# Mutating a minibinder against a UPF0033 domain protein

Our starting design is a 69-residue helical minibinder. Its target is a UPF0033 domain-containing protein from Pseudomonadota, and the sequence here may cover just one domain of that protein.

Target sequence: MTATTKTHDMSAMKPQITLDLNGMASPGPLPSLRRTLRSLEEGQVMLLVSDYPSMENDLYVWAKQTNNQLLFIDRTRPKGFGFYILKGDRWPVERSVDVIGHPCPTPVLEANKAIAQVKAGQNIKLISDCKASPIEVNSWVKSTGHKLLGMTEDARGVYRYYIKK

Starting binder: SNSPEALAEVLMLLMELMRHMDSMSRKEIRKIAKKILKHKIGRKFVKQQAKSKSPDARRAARKMKKALA

Co-folded model of the target and the binder:
């Protein structure tokens, strides 16, 4: 049950550092964001406050390309948005399985192929945008004896599952 | 049905098929396919496999269809 307690757990989203960059002109806040992330450890969260145009899409694309996660966007601020960014992964990952765009049950089937290729005690990361995948991942790990260490859901509904063999 | 037991059975059978389908006979594939398709969730998953972006998933669905023909 712990693994199905979601990204909405506010303690899991508490930022280690807040970077308020409202009003920043070209080239925008990404260089400052990258510098600040270097000071964080894997799995820590930072808050970027920014009103820079197109920041949401730029940041989401950047996070995927750099193995970071845009977990949540606070749209309630008087100026700009608050972007909650998780650095990397909260658990070590031996192998990553990206199945975005694949309908269930394909994400679990591909994860099963991948976990057969790692050693006992090693972890895989499964990345899926299928909304039924939380139920199917839980059924799979229960049936096979693997352990679901945790999961995240990002700001666009993409799930990341961390599974130990 | 939609029971947790049916979901677990269907997933395990699909995993077995995906792992071994290239070495399985038509008769063996038919046996697994019939077990999958007796469940509503299994019929849904096979339909989704046929439309999947995964080539292996589509191939498994085609092998099941051929074996049941």
């Amino acid at each position: 049950m712990t693994a199905t307690t979601k990204t909405h757990d506010m303690s899991a989203m508490k930022p280690q550092i807040t970077l308020d960059l409202n009003g920043m002109a070209s080239p925008g806040p990404l260089p400052s964001l990258r510098r600040t992330l270097r000071s964080l450890e894997e799995g820590q969260v930072m808050l970027l406050v920014s009103d820079y145009p197109s920041m949401e899409n730029d940041l989401y694309v950047w996070a995927k390309q750099t193995n970071n996660q845009l977990l949540f966007i606070d749209r309630t601020r008087p100026k700009g948005f608050g972007f909650y960014i998780l650095k990397g992964d909260r658990w070590p990952v031996e192998r990553s399985v990206d199945v975005i765009g694949h309908p269930c049950p394909t994400p679990v089937l591909e994860a099963n192929k991948a976990i057969a290729q790692v050693k006992a005690g090693q972890n895989i990361k499964l990345i899926s945008d299928c909304k039924a995948s939380p139920i199917e991942v839980n059924s799979w790990v229960k049936s096979t004896g693997h352990k679901l260490l945790g999961m995240t859901e990002d700001a666009r509904g993409v799930y990341r599952y961390y599974i130990k063999k | 049905s939609n029971s947790p037991e049916a979901l677990a059975e269907v997933l395990m059978l699909l995993m077995e098929l995906m792992r071994h389908m290239d070495s399985m006979s038509r008769k063996e594939i038919r046996k697994i396919a019939k077990k999958i398709l007796k469940h509503k969730i299994g019929r849904k998953f096979v339909k989704q496999q046929a439309k999947s972006k995964s080539p292996d998933a589509r191939r498994a669905a085609r092998k099941m269809k051929k074996a049941l023909a």

The binder rests against two helical stretches of the target and a neighbouring loop. Along its first helix, L7 lies against target E136 and S139, L11 against E136, and M12 against S143 and T144. Binder L14 meets target L109, while binder M15 reaches L109, N112 and W140.

From the binder's third helix, F45 touches target P105 and E136, and Q49 sits against P105 while hydrogen bonding to T106. Binder S52, in the following loop, also hydrogen bonds to T106, and D56 in the fourth helix forms a salt bridge with target K113.

However plausible they look, all the structures and binding effects here are computed predictions, not measurements. Each step mutates the current lead, meaning the best design so far, and is compared with it. Mutations are always in the binder.

Step 1. For L11Y, predicted binding to the target is much lower. The leucine in the first helix rests against target E136, and with tyrosine there the binder has no reliable placement on the target. The spot may need leucine's particular size and nonpolar surface, which a broad ring tipped with a hydroxyl does not reproduce.

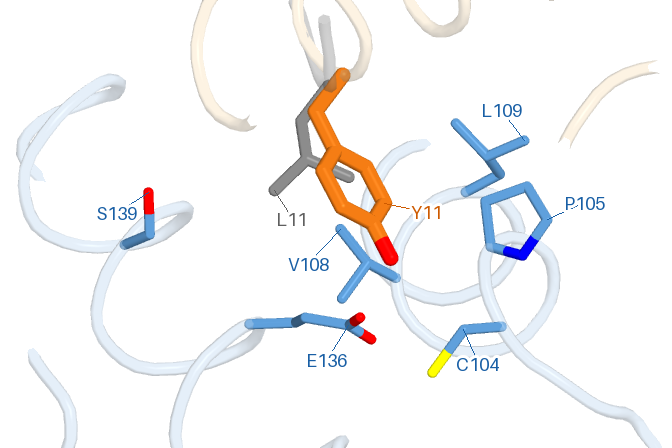
L11Y, with the old side chain in gray, the new one in orange and target residues, including P105, L109 and E136, in blue. Each close-up shows one of several predicted models, with close polar atoms joined by dashes; a bond that most other predictions lack is treated as absent in the text.

Step 2. L14M makes predicted binding much weaker. Binder L14, also in the first helix, lies against target L109, whereas the methionine variant finds no convincing bound position. Both side chains are hydrophobic, so the likely difference is shape: compact, branched leucine may fit where a longer, more flexible chain does not.

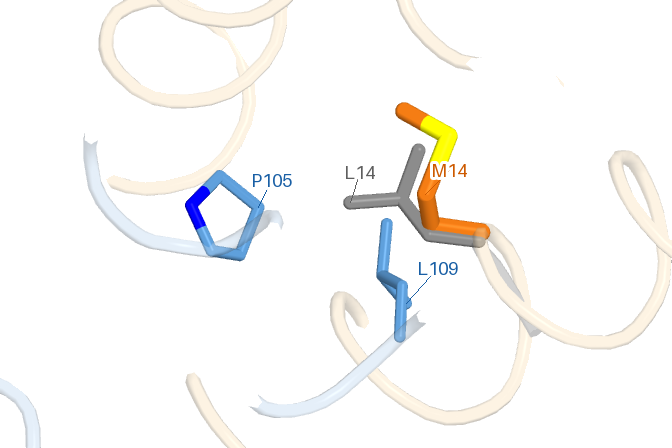
L14M overlaid on the earlier design's pose, beside target P105 and L109.

Step 3. For the E9V/K44R variant, we'd expect binding to be stronger than the current lead's. A negative charge leaves the first helix, and one positive residue replaces another in the third. Neither position keeps up a contact with the target before or after, so the contacts don't explain the gain, and neither mutation can be credited alone. Both carry forward in the new lead.

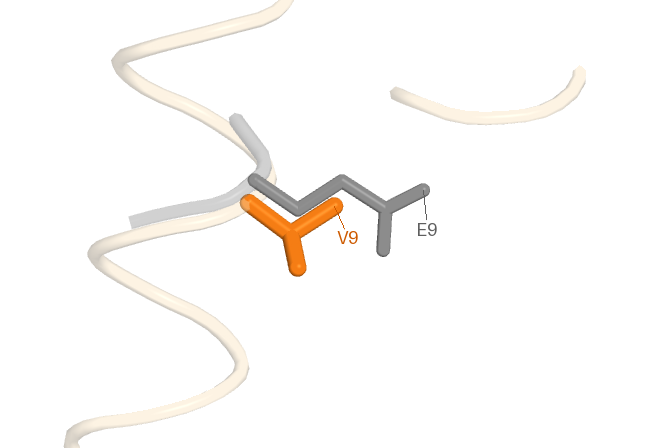
E9V, with no target residue near enough to draw.

Step 4. With Q48R, modelled binding to the target is higher. The glutamine in the third helix only grazes target C104 and P105, but arginine makes a hydrogen bond to the backbone of C104. Its longer reach and hydrogen bond donors probably suit this target loop, since loops often leave backbone oxygens available. Q48R joins the current lead.

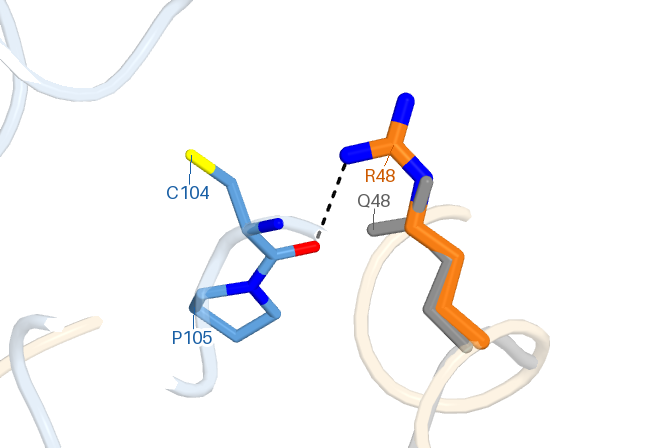
Q48R next to target C104 and P105.

Step 5. L37A makes essentially no difference to predicted binding. This position is in the binder's second helix, where neither leucine nor alanine has a lasting contact with the target, so the shorter side chain presumably costs the interface little. The current lead keeps L37.

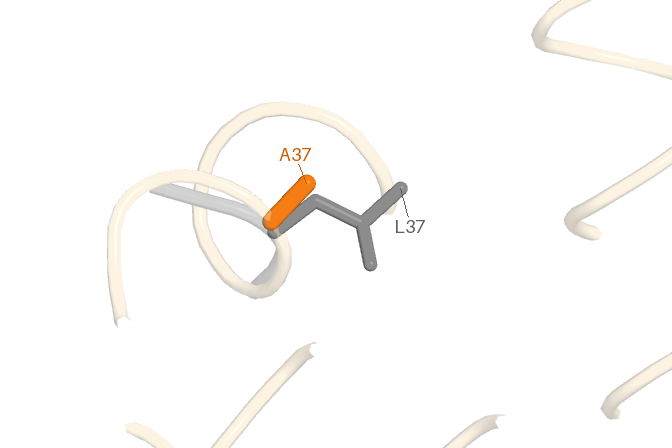
L37A, with no target residue within drawing range.

Step 6. For the L11N variant, we'd expect far weaker binding than the current lead's. Where leucine lies against target E136, asparagine leaves the binder without a dependable docking arrangement. Asparagine is fairly close to leucine in size but polar, which suggests that position 11 needs nonpolar character as well as the right bulk.

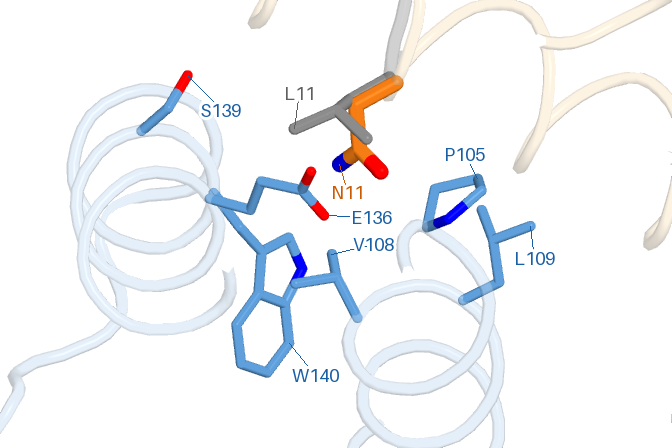
L11N overlaid on the earlier design's pose, with target V108, L109, E136 and W140 among the residues shown.

Step 7. For M15Q, computed binding is much lower. In the current lead, this first-helix methionine nestles against target N112 and W140, and the glutamine variant has no well-defined bound structure. Methionine's sulfur and carbon chain pair well with aromatic rings, so a polar amide of similar length is probably a poor partner for the tryptophan.

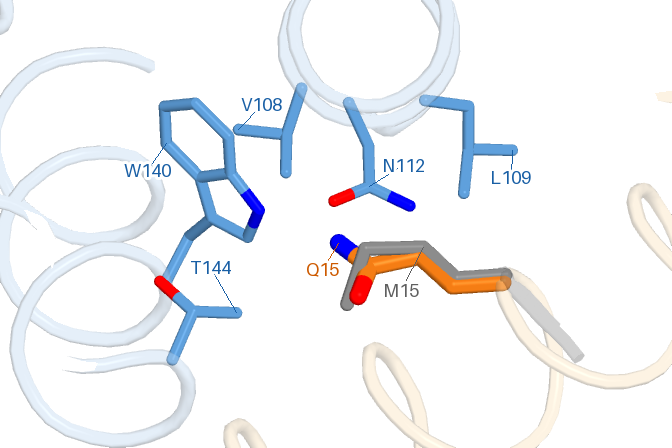
M15Q among target V108, L109, N112, W140 and T144.

Step 8. Q49K/S54T is predicted to make binding much weaker. Before the change, Q49 in the third helix hydrogen bonds to target T106, and binder loop residue S54 just brushes target H102 and E110. Afterwards the binder's position is too uncertain to read contacts from. A charge at 49 or a branched side chain at 54 could be responsible, and this step cannot separate them.

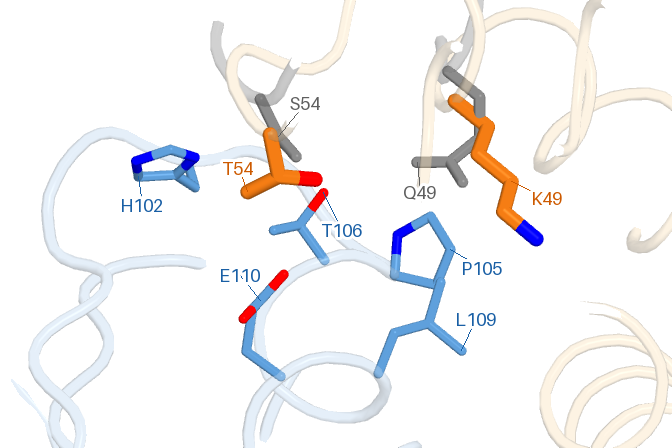
Q49K/S54T with target H102, P105, T106, L109 and E110.

Step 9. For F45D, we'd expect binding to fall far below the current lead's. Like the phenylalanine it replaces in the third helix, aspartate touches target P105, but it also brings a negative charge close to target E136. Repulsion and the loss of the ring's broad surface are both plausible causes. A new contact between binder R48 and target P103 does not make up for the change.

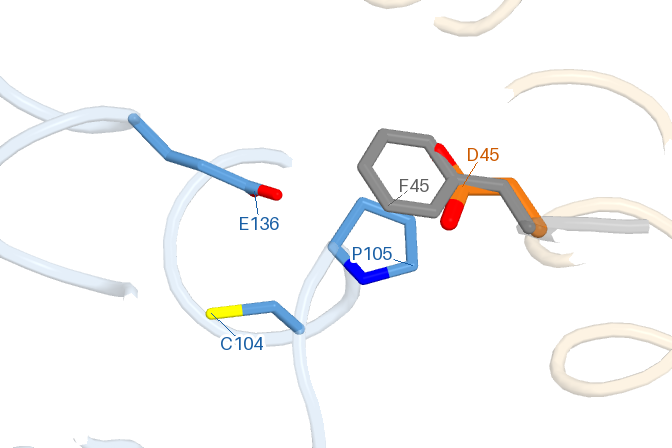
F45D beside target C104, P105 and E136.

Step 10. With L14Y/Q49S, predicted binding drops sharply. Tyrosine at 14 still lies against target L109, but the short serine at 49 loses the hydrogen bond to target T106 and has no consistent contact in its place. Binder L11 also loses its hold on target E136. The larger ring may nudge the first helix out of position, though either mutation could be behind the drop.

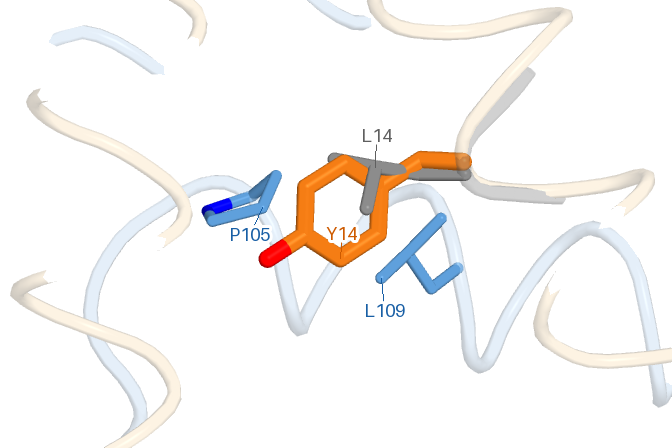
L14Y with target P105 and L109.

Step 11. F45V greatly weakens modelled binding. The phenylalanine rests on target P105, while the valine variant cannot be placed on the target with any certainty. Valine adds no charge, so being nonpolar is apparently not enough here. Together with F45D, this points to a need for a large side chain, perhaps an aromatic face, against the proline.

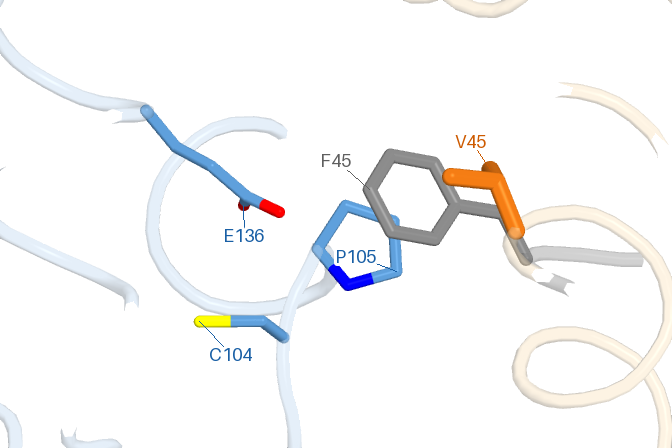
F45V near target C104, P105 and E136.

Step 12. We'd expect the N2K/M15Q variant to bind far more weakly than the current lead. Binder N2 sits in the opening loop with no regular target contact, whereas M15 meets target N112 and W140. The variant has no trustworthy bound arrangement. M15Q does similar damage alone in step 7, so we learn little about N2K.

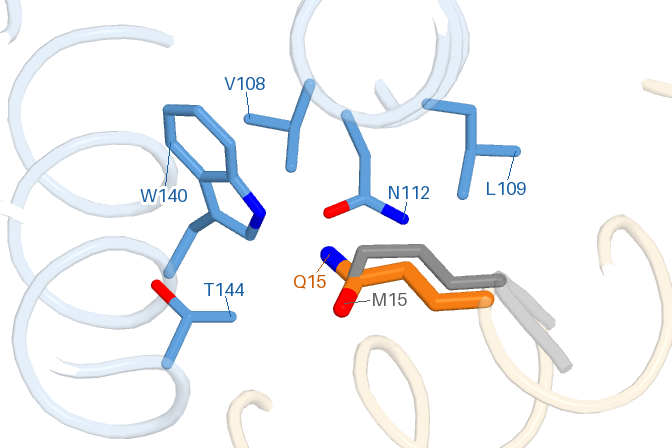
M15Q with target residues including L109, N112 and W140.

Step 13. For I32L, predicted binding holds about steady. The mutation moves a branch point in a hydrophobic side chain of the second helix, and neither version stays in touch with the target. As with L37A, the interface seems largely indifferent, and the current lead is unchanged.

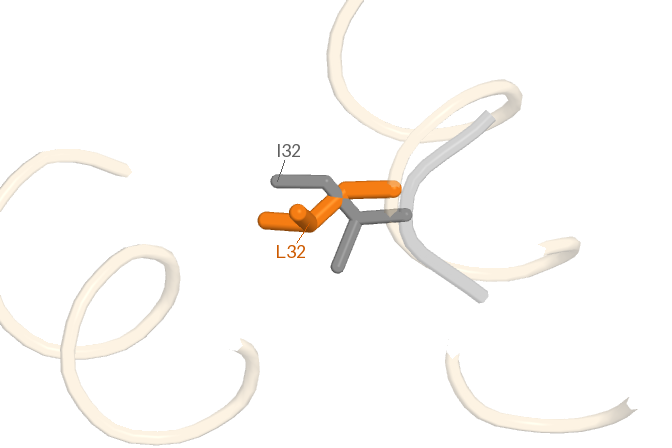
I32L, with no target residue close enough to appear.

Step 14. L7F makes computed binding much weaker. Near the start of the first helix, leucine lies against target E136 and S139, while phenylalanine contacts target I135 instead. A hydrophobic partner sounds attractive, but the ring may not fit the spot leucine occupies, and the new contact appears to be a poor trade.

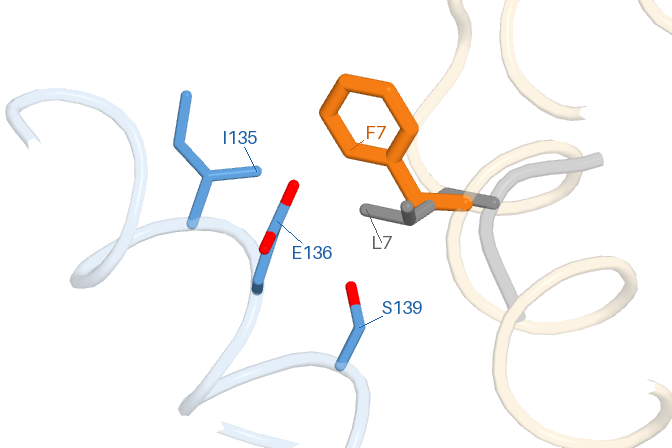
L7F alongside target I135, E136 and S139.

Step 15. For L14S/M15Y, we'd expect binding to be much weaker than the current lead's. These first-helix neighbours normally cover target L109, N112 and W140, and changing both leaves no clear binding position. Serine removes hydrophobic surface at 14, while tyrosine adds rigid bulk at 15. Either could spoil the fit.

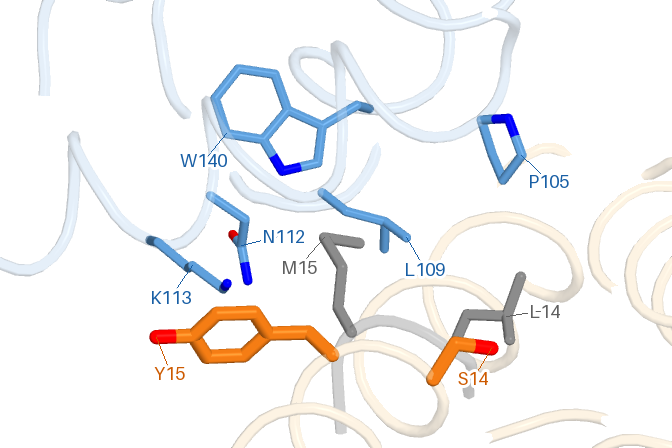
L14S/M15Y with target P105, L109, N112, K113 and W140.

Step 16. With M15Q/F45Y, modelled binding is far lower. The pair alters both the methionine against target N112 and W140 and the ring against target P105, and no credible complex emerges. Because M15Q alone is enough for a large predicted loss, we can't tell whether position 45 would accept tyrosine's extra hydroxyl.

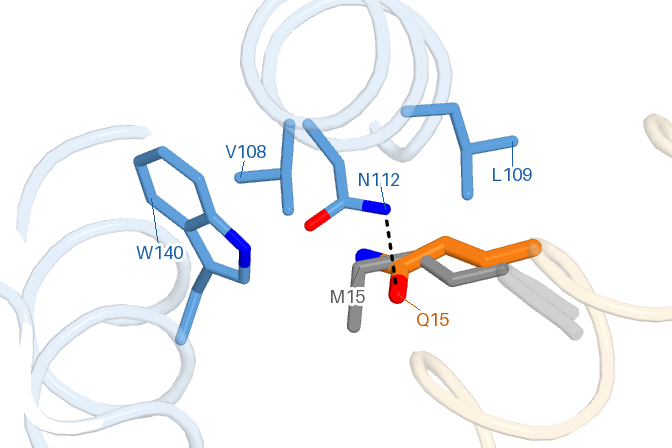
M15Q beside target V108, L109, N112 and W140.

Step 17. Q49L makes predicted binding stronger. Glutamine's hydrogen bond to target T106 goes, and leucine settles against target P105 and L109. Meanwhile binder S52 regains the hydrogen bond to T106 seen in the starting design. The likely benefit is that a nonpolar side chain now covers a nonpolar patch while T106 still has a partner. That fits the losses with lysine and serine at 49, although each comes with a second mutation. Q49L is carried into the current lead.

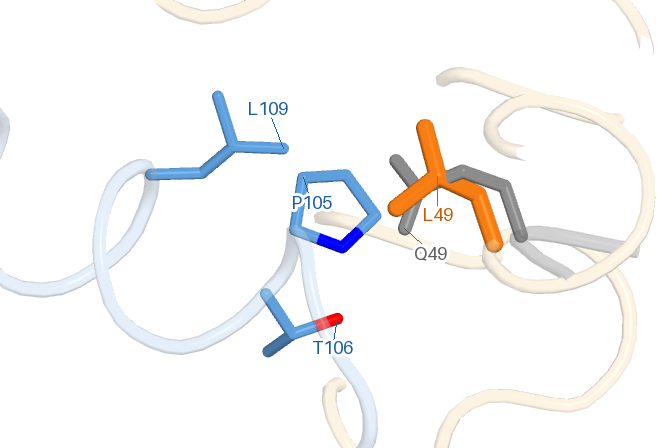
Q49L with target P105, T106 and L109.

Step 18. For the L11R variant, we'd expect much weaker binding than the current lead's. Since leucine lies against target E136, a salt bridge might seem within reach, yet the arginine variant has no reliable bound position. With tyrosine and asparagine also faring badly, the simplest reading is that position 11 fills a snug, largely nonpolar space, perhaps along the glutamate's carbon chain.

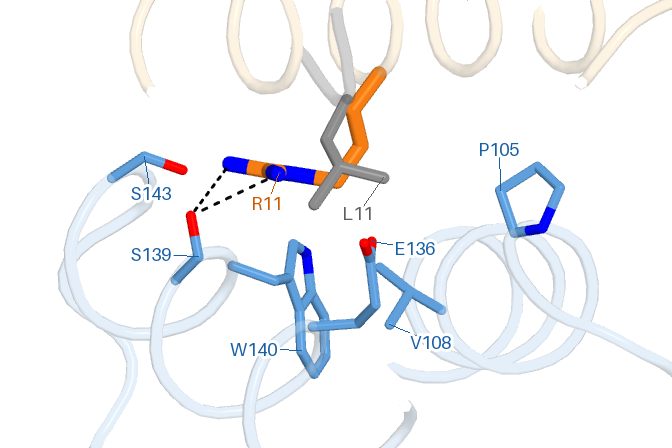
L11R among target residues including V108, E136, S139 and W140.

The best design overall is the lead from step 17, which carries E9V/K44R/Q48R/Q49L. It is predicted to bind far better than the starting design, and its interface is modelled with confidence. That interface also has binder M18 against target L109 and a hydrogen bond from binder S54 to target E110.

Final binder: SNSPEALAVVLMLLMELMRHMDSMSRKEIRKIAKKILKHKIGRRFVKRLAKSKSPDARRAARKMKKALA

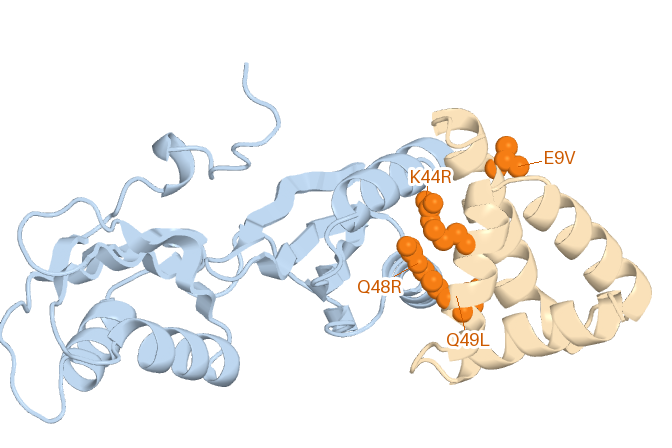
The whole final complex, with the target in pale blue, the binder in pale orange and the side chains that differ from the start as orange spheres.

So what does this target want from a binder? The predictions favor closely fitted, medium-sized hydrophobic side chains along the first helix: L7 and L11 against target E136, L14 against target L109, and M15 against target N112 and W140. Binder M12 and M18 extend that face, though neither is varied here. On the third helix, they favor phenylalanine at 45 against target P105, arginine at 48 to reach the backbone of target C104, and leucine at 49 across target P105 and L109. Binder S52, S54 and D56 add polar links to target T106, E110 and K113, respectively, although no step tests them alone.

The predictions argue against aromatic bulk at binder positions 7 and 11, polar or charged residues at 11, a polar amide at 15, and small or acidic residues at 45. Even methionine for leucine at 14 is costly. Away from the interface, the second-helix mutations matter little, while E9V/K44R helps as a pair for reasons the contacts don't reveal. Overall, the predictions favor preserving the first helix's hydrophobic face and building up the third helix's contacts around target C104, P105 and L109.